Mutating a nanobody against a Lactobacillus LysR family regulator

Target, a LysR family transcriptional regulator from Lactobacillus (possibly a single domain of it): MDLKPKRMITMEINKLKTFVELASTLSFSETAANLFINQSSVSKQIKSLERELNCELFIRSNRQVRMTEYAKILFPAAQKIIKLNDQALSDLRNCIQDRYDKIIIGVLPIFWNYSFFDQISSFKR

Starting nanobody, numbered sequentially like the target rather than by an antibody scheme: QVQLQESGGGLVQAGGSLRLSCAASGGTDSLFAMGWFRQAPGKEREFVAASSWVTGPTYYADSVRGRFTISRDNAKNTVYLEMNSLKPEDTAVYYCAAIRNSGGGIYDPEKYDFWGQGTQVTVSS

The predicted pose of the binder on its target:
Amino acid sequence: MDLKPKRMITMEINKLKTFVELASTLSFSETAANLFINQSSVSKQIKSLERELNCELFIRSNRQVRMTEYAKILFPAAQKIIKLNDQALSDLRNCIQDRYDKIIIGVLPIFWNYSFFDQISSFKR
Amino acid sequence: QVQLQESGGGLVQAGGSLRLSCAASGGTDSLFAMGWFRQAPGKEREFVAASSWVTGPTYYADSVRGRFTISRDNAKNTVYLEMNSLKPEDTAVYYCAAIRNSGGGIYDPEKYDFWGQGTQVTVSS
Repeated sequence: MDLKPKRMITMEINKLKTFVELASTLSFSETAANLFINQSSVSKQIKSLERELNCELFIRSNRQVRMTEYAKILFPAAQKIIKLNDQALSDLRNCIQDRYDKIIIGVLPIFWNYSFFDQISSFKR
Repeated sequence: QVQLQESGGGLVQAGGSLRLSCAASGGTDSLFAMGWFRQAPGKEREFVAASSWVTGPTYYADSVRGRFTISRDNAKNTVYLEMNSLKPEDTAVYYCAAIRNSGGGIYDPEKYDFWGQGTQVTVSS
């Protein structure tokens, strides 16, 4: 498969999570149950990811689901992407909470430029 | 290089409870999942429970669902198995195991990269 440079290939984080879960269980029904979505949604997300990547990630044969060699290549990278995404969100949340706590204390905003945090009240209250 | 150390096994009467612990060390930041397998004399090693570090779900063998609970402490890189309503057929050596980069089969012992030495659980009638 030859990916064109002008075509944006996006691996949406939710599709990667669905891919990793299906790779773990090798069961569309169990994956759907674990992610609290229906099987058709799992199938659509996997097909969408396969279309974006222009390769098959799973083969369904003899009532079995198997990973392709492409899926085996993607799996460790997908795992890292998900972990980094979750870590980044956690770091941002902690930073926002710390600044909110300082504003509530009341002393620190005198030493901080309030224009620096003109959006802080919209995040919490 | 990941090392797994189990603890908490022992002798308990039927209907009783035990808590197993598994502490992981050595390069644990890339672990995908950790879990428990068990092996009774003369039987093959069988899946008990696992927890994903990446996607969040917990996984249980049908024989233990509702009686066993897996949990984790990410700060200590430790997983726990709370075993309640124990039966004589739960008697086995319990092994902690972990997956780093292998995809395809949270339930398949051959996909687990690292193993502990095991802890004996004996349930008397």

Every structure and binding outcome here is computed, and none is measured.

Binding after Gly104→Phe and Tyr107→Ser, both in CDR3, is predicted to be far weaker. In the starting design, the Gly104 backbone hydrogen bonds to that of target Ala23, while Tyr107 lies against target Glu30 and hydrogen bonds to it. The variant has no reliable pose. Phenylalanine may crowd a close backbone approach, and serine is probably too short to replace the tyrosine. The starting design stays the best so far.

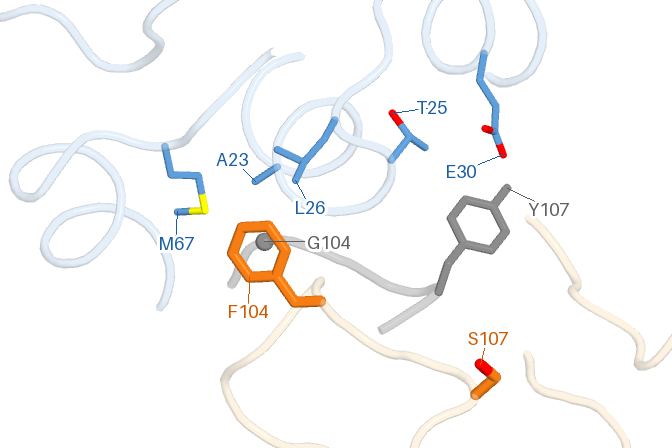
Gly104→Phe and Tyr107→Ser near target Ala23, Leu26 and Glu30, with old side chains gray, new ones orange and target residues blue. The close-ups each come from a single predicted structure, whose polar contacts are dashed; the discussion ignores those that don't recur across predictions.

With Thr55→Glu in CDR2 and Gly105→Leu in CDR3, predicted affinity falls sharply. Thr55 rests on target Val20 and hydrogen bonds to Glu21, and Gly105 pairs with the target backbone at Ala23 and Ser24. No dependable complex emerges. Placing a carboxylate beside Glu21 is a plausible cause, though the leucine may contribute. Neither mutation is kept.

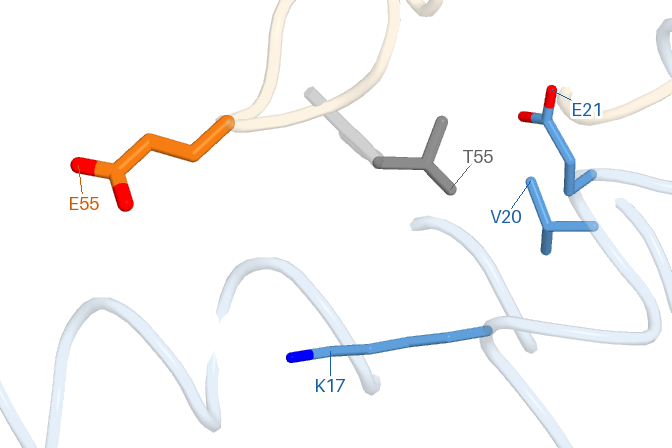
Thr55→Glu, laid onto the earlier design's pose, with target Lys17, Val20 and Glu21.

Combining Leu31→Val, Thr55→Asn, Tyr59→Phe and Gly104→Ile likely disfavors complex formation strongly. The variant cannot be placed with confidence and is dropped. Leu31 in CDR1 binds target Lys83 through its backbone, which valine could also do. Tyr59 in CDR2 lies against target Glu21 and Thr25 and hydrogen bonds to Glu21, a bond phenylalanine has no hydroxyl to make. The other mutations alter a second Glu21 partner and add bulk near Ala23, so the cause is unresolved.

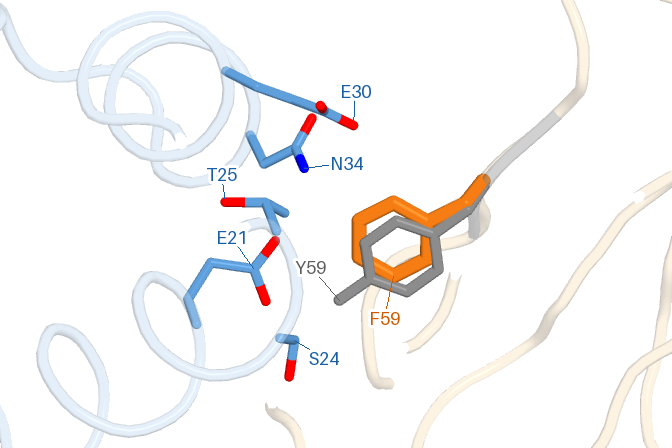
Tyr59→Phe, laid onto the earlier design's pose, with target Glu21, Thr25 and Asn34.

The variant with Pro57→Ser in CDR2 and Ile106→Val in CDR3 is expected to be better able to bind the target. Pro57 only sits against target Glu21 and Asn34, whereas Ser57 hydrogen bonds to Glu21. Val106 keeps the isoleucine's packing and backbone bond with target Ser24. Another donor for the carboxylate is an attractive explanation, although the mutations are not tested separately. Both carry forward into the best design so far.

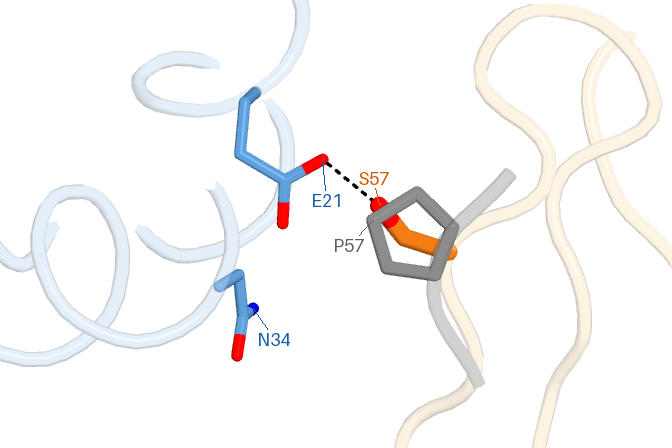
Pro57→Ser beside target Glu21 and Asn34.

Binding after Val54→Thr, Tyr59→Thr, Arg100→Asn and Gly103→Trp is computed to be much weaker. Beforehand, Val54 in CDR2 packs against target Gln79, Ile82 and Lys83, and Tyr59 reaches Glu21. In CDR3, Arg100 makes a backbone bond to target Gln79, and Gly103 grazes Ala23, Met67 and Phe75. The variant yields no trustworthy pose and is set aside. Added polarity at 54, lost reach at 59 or bulk at 103 could each be responsible.

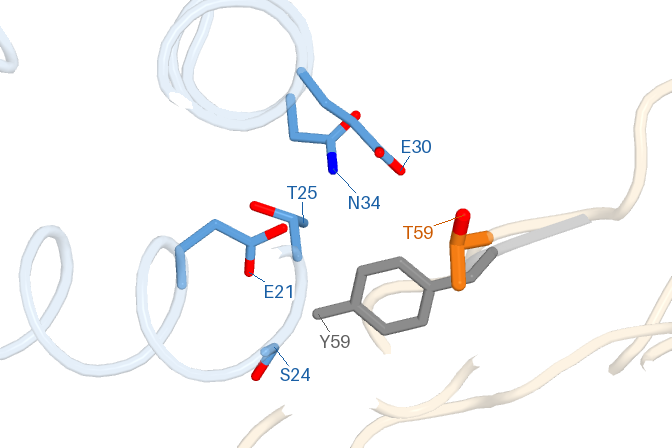
Tyr59→Thr, laid onto the earlier design's pose, with target Glu21, Ser24 and Thr25.

With Ser30→Arg in CDR1 and Tyr59→Arg, modelled affinity drops steeply. Ser30 only brushes target Gln79 and Lys83 in the best design so far, while Tyr59 both packs against Glu21 and bonds to it. No settled pose remains. Arginine could pair with Glu21 in principle, but it may be a poor substitute for the rigid ring, and Arg30 may be repelled by Lys83. The pair is discarded.

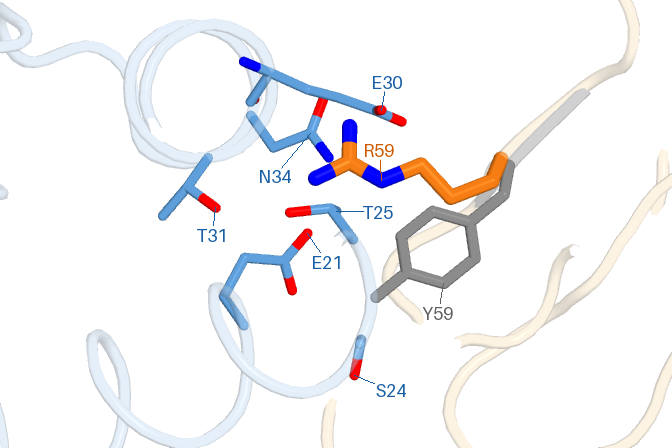
Tyr59→Arg, laid onto the earlier design's pose, with target Glu21, Thr25 and Glu30.

Ser57→Gly with Tyr59→Asp likely works heavily against complex formation. Both original residues hydrogen bond to target Glu21, and the variant finds no convincing pose. Glycine removes a hydroxyl, and aspartate replaces another donor with a like charge, which probably leaves the glutamate poorly partnered. Ser57 and Tyr59 stay.

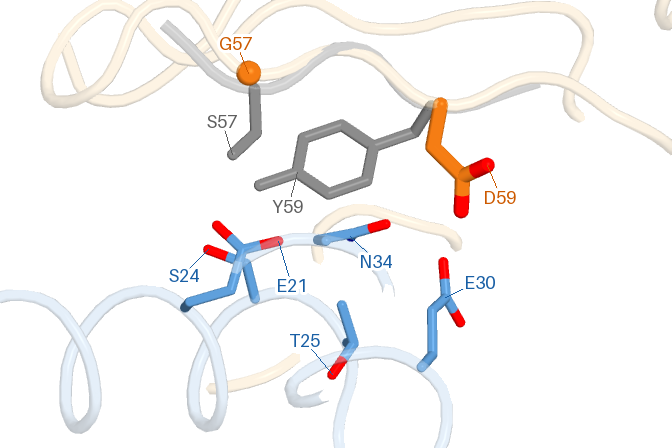
Tyr59→Asp and Ser57→Gly, laid onto the earlier design's pose, with target Glu21, Thr25 and Asn34.

The variant with Phe32→Ser in CDR1 and Ser102→Lys in CDR3 is predicted to be better able to bind. Phe32 spreads across target Val20, Ser24, Phe75 and Gln79. Ser32 still meets Phe75 and now hydrogen bonds to Gln79, while position 102 skims Phe75 before and after. The backbones of binder Ser30 and Leu31 gain bonds to Gln79 as Arg100 and Asn101 lose theirs, and Val54 trades target Lys83 for Val20. The smaller residue may let CDR1 settle against Gln79, though a role for the lysine cannot be excluded. This becomes the best design so far.

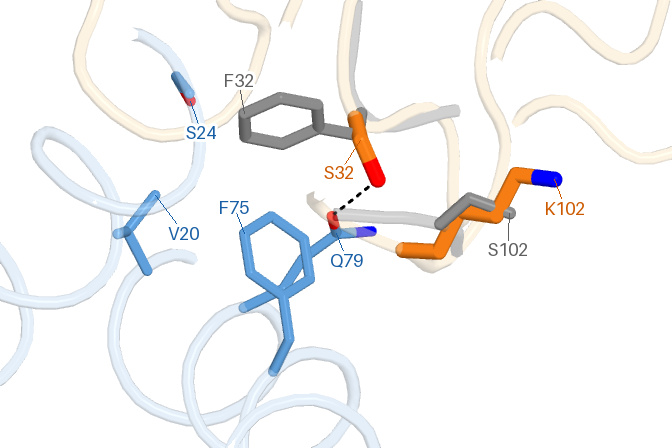
Phe32→Ser and Ser102→Lys with target Val20, Ser24, Phe75 and Gln79.

Binding after Ser32→Phe, Asn101→Glu, Lys102→Thr and Gly103→Ser is predicted to be far weaker. Phe32 packs against target Ser24, Phe75 and Gln79 but lacks the serine's hydrogen bond. Glu101 retains the contact with target Pro76 and adds a backbone bond to Gln79, and positions 102 and 103 remain marginal. Despite some gains elsewhere, binder Asp29 loses its backbone bond to Lys83, and Ser30 and Leu31 lose theirs to Gln79. This fits the idea that a large residue at 32 displaces CDR1, without isolating it. Nothing is kept.

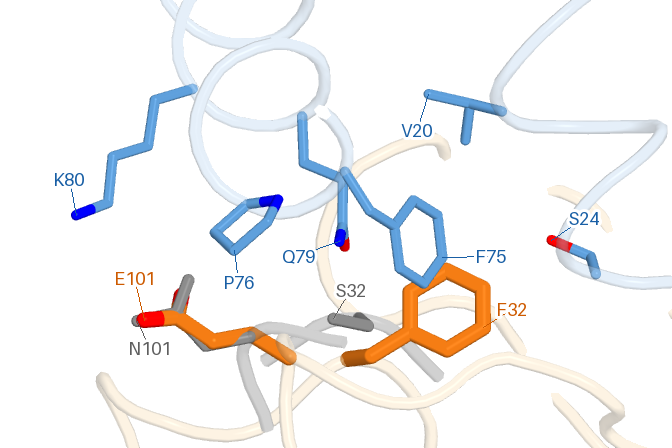
Ser32→Phe and Asn101→Glu with target Phe75, Pro76 and Gln79.

With Leu31→Ile, Ser52→Asn, Gly105→Lys and Lys111→Gln introduced, predicted affinity rises. Ile31 preserves the backbone bonds to target Gln79 and Lys83. In CDR2, Asn52 hydrogen bonds to target Ser24, where the shorter serine has no steady contact. Lys105 gives up the glycine's backbone bond to Ala23 and only skirts target residues 23 to 26, and position 111 makes no steady contact either way. Binder Thr55 gains packing on Glu21, while Tyr59 loses it on Thr25. The new amide bond may help, but credit belongs to the group, which is carried forward as the best design so far.

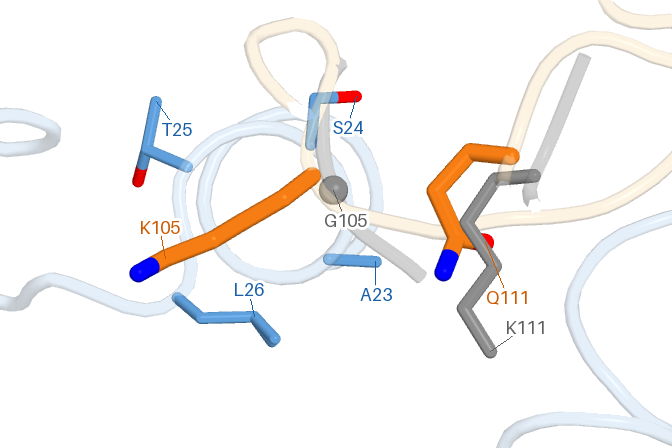
Gly105→Lys and Lys111→Gln, with target Ala23, Ser24, Thr25 and Leu26.

Together, Asn52→Arg, Thr55→Asn, Lys105→Arg and Tyr107→Arg likely disfavor complex formation by a wide margin. Locally the new contacts look reasonable: Arg52 keeps the bond to target Ser24 and reaches Phe75, Arg105 lies on Leu26, and Arg107 forms a salt bridge with Glu30. However, Asn55 leaves target Glu21 for the Lys17 backbone, and CDR1 loses backbone bonds to Lys83 and Gln79. Those losses may outweigh the added contacts, and the variant is not retained.

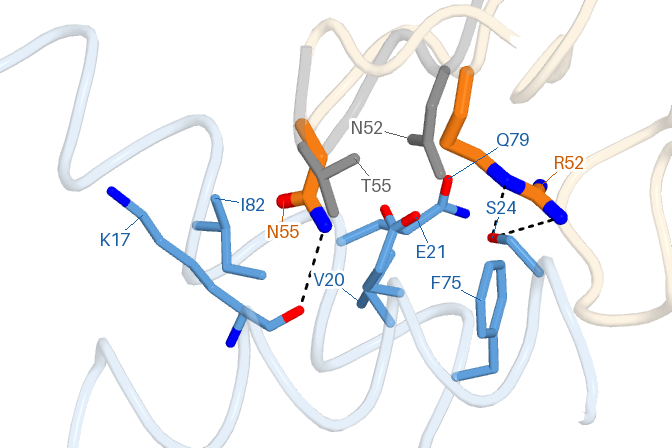
Thr55→Asn and Asn52→Arg with target Lys17, Glu21, Ser24 and Phe75.

The variant with Lys102→Thr and Gly103→Gln is expected to be much less able to bind. Both positions touch the target only lightly before and after, around Ala23, Met67 and Phe75. Elsewhere, binder Ser30 loses its backbone bond to Gln79, and Ser32 comes away from Phe75. The local contacts do not explain so large a drop, which may reflect a change in CDR3 shape. Lys102 and Gly103 remain.

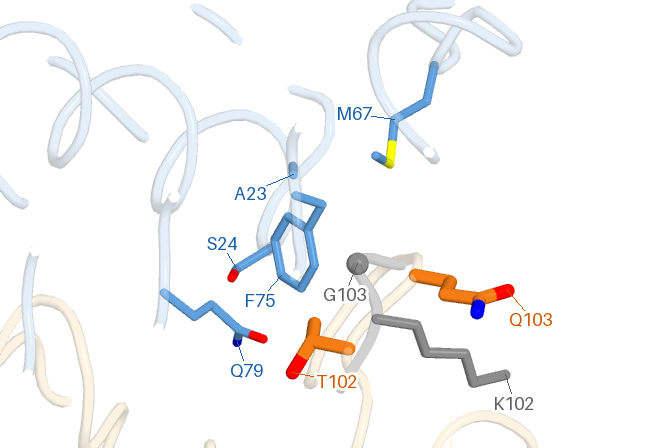
Gly103→Gln and Lys102→Thr with target Ala23, Met67 and Phe75.

Binding after Asp29→Tyr in CDR1 and Gly104→Arg is modelled as far weaker. Both original residues bind through their backbones, Asp29 to target Lys83 and Gly104 to Ala23. The variant has no credible pose and is dropped. Phenylalanine, isoleucine and now arginine at 104 all accompany this result, suggesting little room for a large side chain, although none is tested alone.

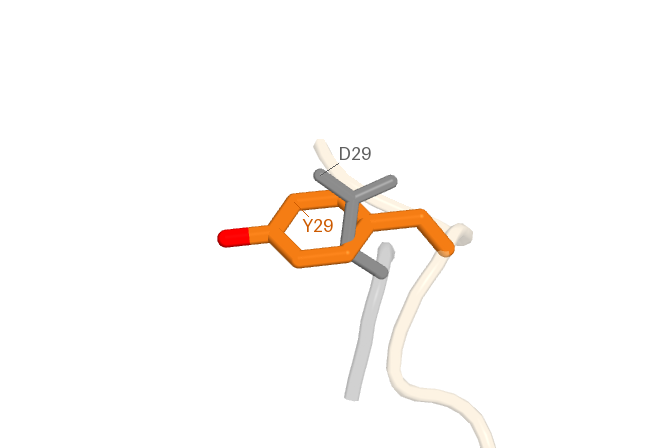
Asp29→Tyr, with no target residue near enough to be drawn.

With Asn52→Val and Asn101→Gly, computed affinity falls a long way. Val52 cannot replace the side-chain bond to target Ser24 and makes only glancing contact, and Gly101 gives up the packing against target Pro76. CDR2 picks up contacts with Lys17, Thr25 and Asn34, but binder Val54 and Thr55 leave Val20, and Ile31 loses its bond to Lys83. The asparagines may help hold the loops in register, and both stay.

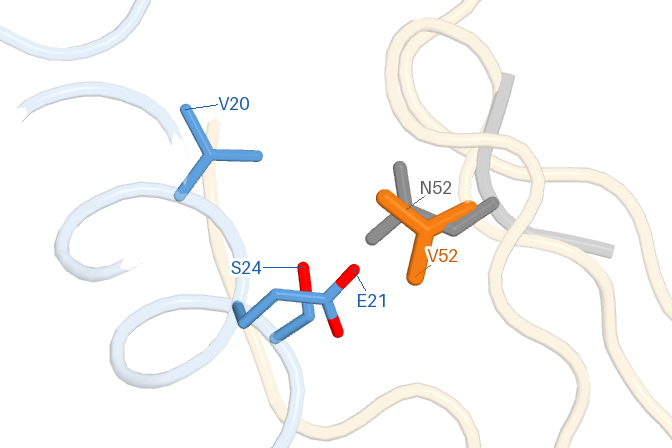
Asn52→Val with target Val20, Glu21 and Ser24.

Ser32→Glu with Lys102→Trp likely disfavors complex formation severely. Ser32 fits against target Phe75 and bonds to Gln79, while Lys102 just reaches Phe75. With both enlarged, no reliable pose is found. Crowding around Phe75, or a charge forced against its ring, could account for this. Neither mutation carries forward.

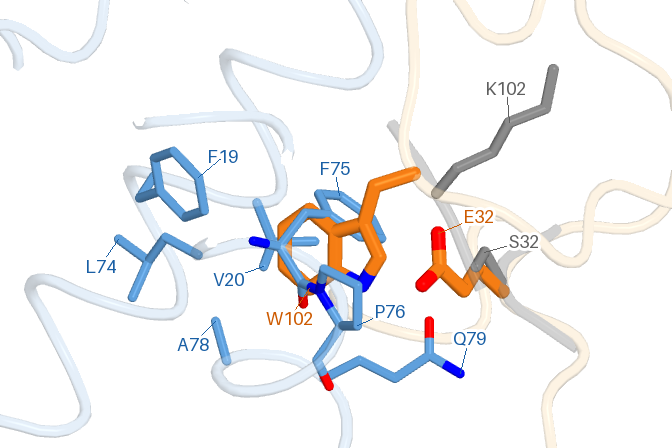
Lys102→Trp and Ser32→Glu, laid onto the earlier design's pose, with target Phe75, Pro76 and Gln79.

The variant with Ser32→Asn, Ser57→Asn, Lys105→His and Val106→Asn is predicted to be far less able to bind. It alters the serines that bond to target Gln79 and Glu21, the lightly touching Lys105, and the valine that packs against Ser24. Its placement is too uncertain to assign new contacts. Asparagine can donate hydrogen bonds, but its size and geometry may not suit these sites. The best design so far is unchanged.

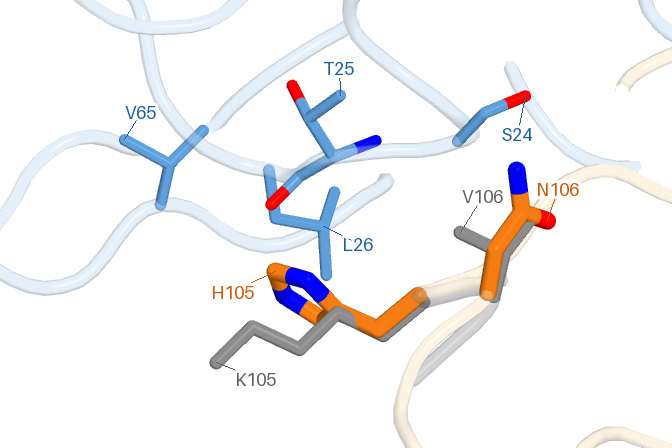
Lys105→His and Val106→Asn, laid onto the earlier design's pose, with target Ser24, Thr25 and Leu26.

Binding after Asn52→Ala, Ser57→Thr, Tyr59→Arg and Asn101→Gln is expected to be much weaker. The original residues engage target Ser24, Glu21 and Pro76, and the variant has no dependable pose. Alanine cannot supply the side-chain bond to Ser24, and Tyr59 is again replaced, so the milder changes at 57 and 101 cannot be judged. The set is discarded.

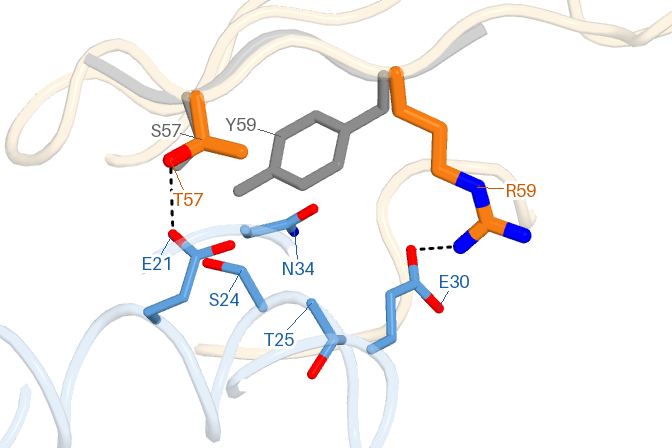
Tyr59→Arg and Ser57→Thr with target Glu21, Thr25 and Asn34.

With Ser57→Glu and Asn101→Ala, predicted affinity falls markedly. Glu57 lies against target Glu21 and Asn34 without the serine's hydrogen bond, putting like charges together. Ala101 only grazes target Pro76 and its neighbors, and binder Ser32 loses its bond to Gln79. Repulsion and lost packing may both contribute, and neither mutation is kept.

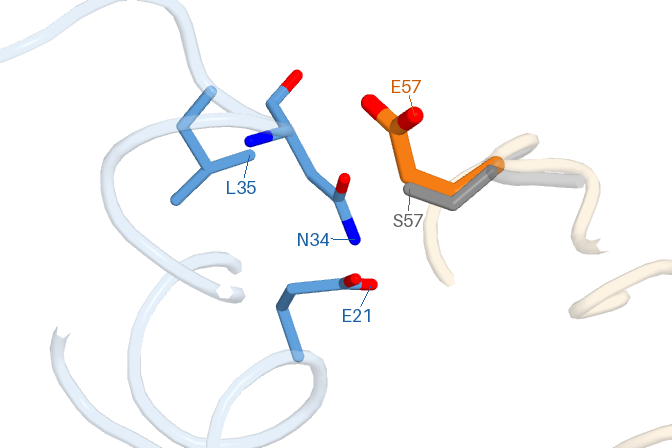
Ser57→Glu with target Glu21, Asn34 and Leu35.

The best design overall carries Leu31→Ile, Phe32→Ser, Ser52→Asn, Pro57→Ser, Ser102→Lys, Gly105→Lys, Ile106→Val and Lys111→Gln. It has a confidently modelled interface and is predicted to bind far better than the starting nanobody.

Final sequence: QVQLQESGGGLVQAGGSLRLSCAASGGTDSISAMGWFRQAPGKEREFVAASNWVTGSTYYADSVRGRFTISRDNAKNTVYLEMNSLKPEDTAVYYCAAIRNKGGKVYDPEQYDFWGQGTQVTVSS

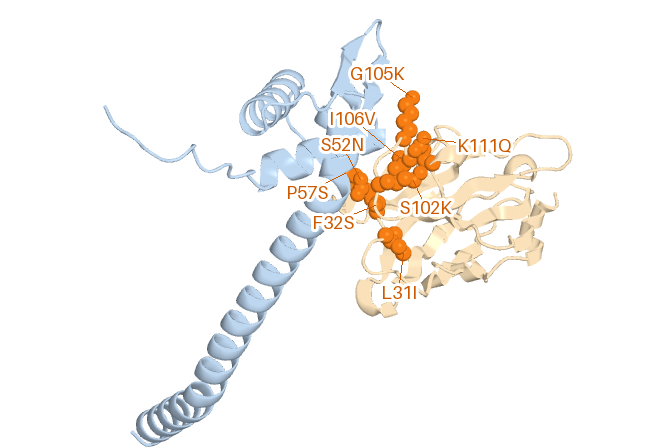
The final complex, with the target pale blue, the binder pale orange and side chains that differ from the start as orange spheres.

The predictions favor a binder that meets this largely helical surface with compact polar side chains and backbone hydrogen bonds. Since mutations always come in groups, each preference is an inference. Target Glu21 is best served by the hydroxyls of binder Thr55, Ser57 and Tyr59. Target Gln79 and Lys83 take backbone bonds from binder residues 29 to 31, with a small serine at 32 bonding to Gln79 beside Phe75. Nonpolar Val54 covers target Val20 and Ile82, and Asn101 rests on Pro76. Target Ala23 and Ser24 pair with the backbones of binder Gly104 and Val106, helped by the Asn52 amide at Ser24, while Tyr107 supplies a ring and a hydroxyl for target Glu30.

The predictions argue against acidic residues near target Glu21, replacing binder Tyr59, enlarging Ser32, and adding side chains at Gly103 or Gly104. They also disfavor gaining local contacts, even a salt bridge, at the expense of the CDR1 backbone bonds to target Gln79 and Lys83.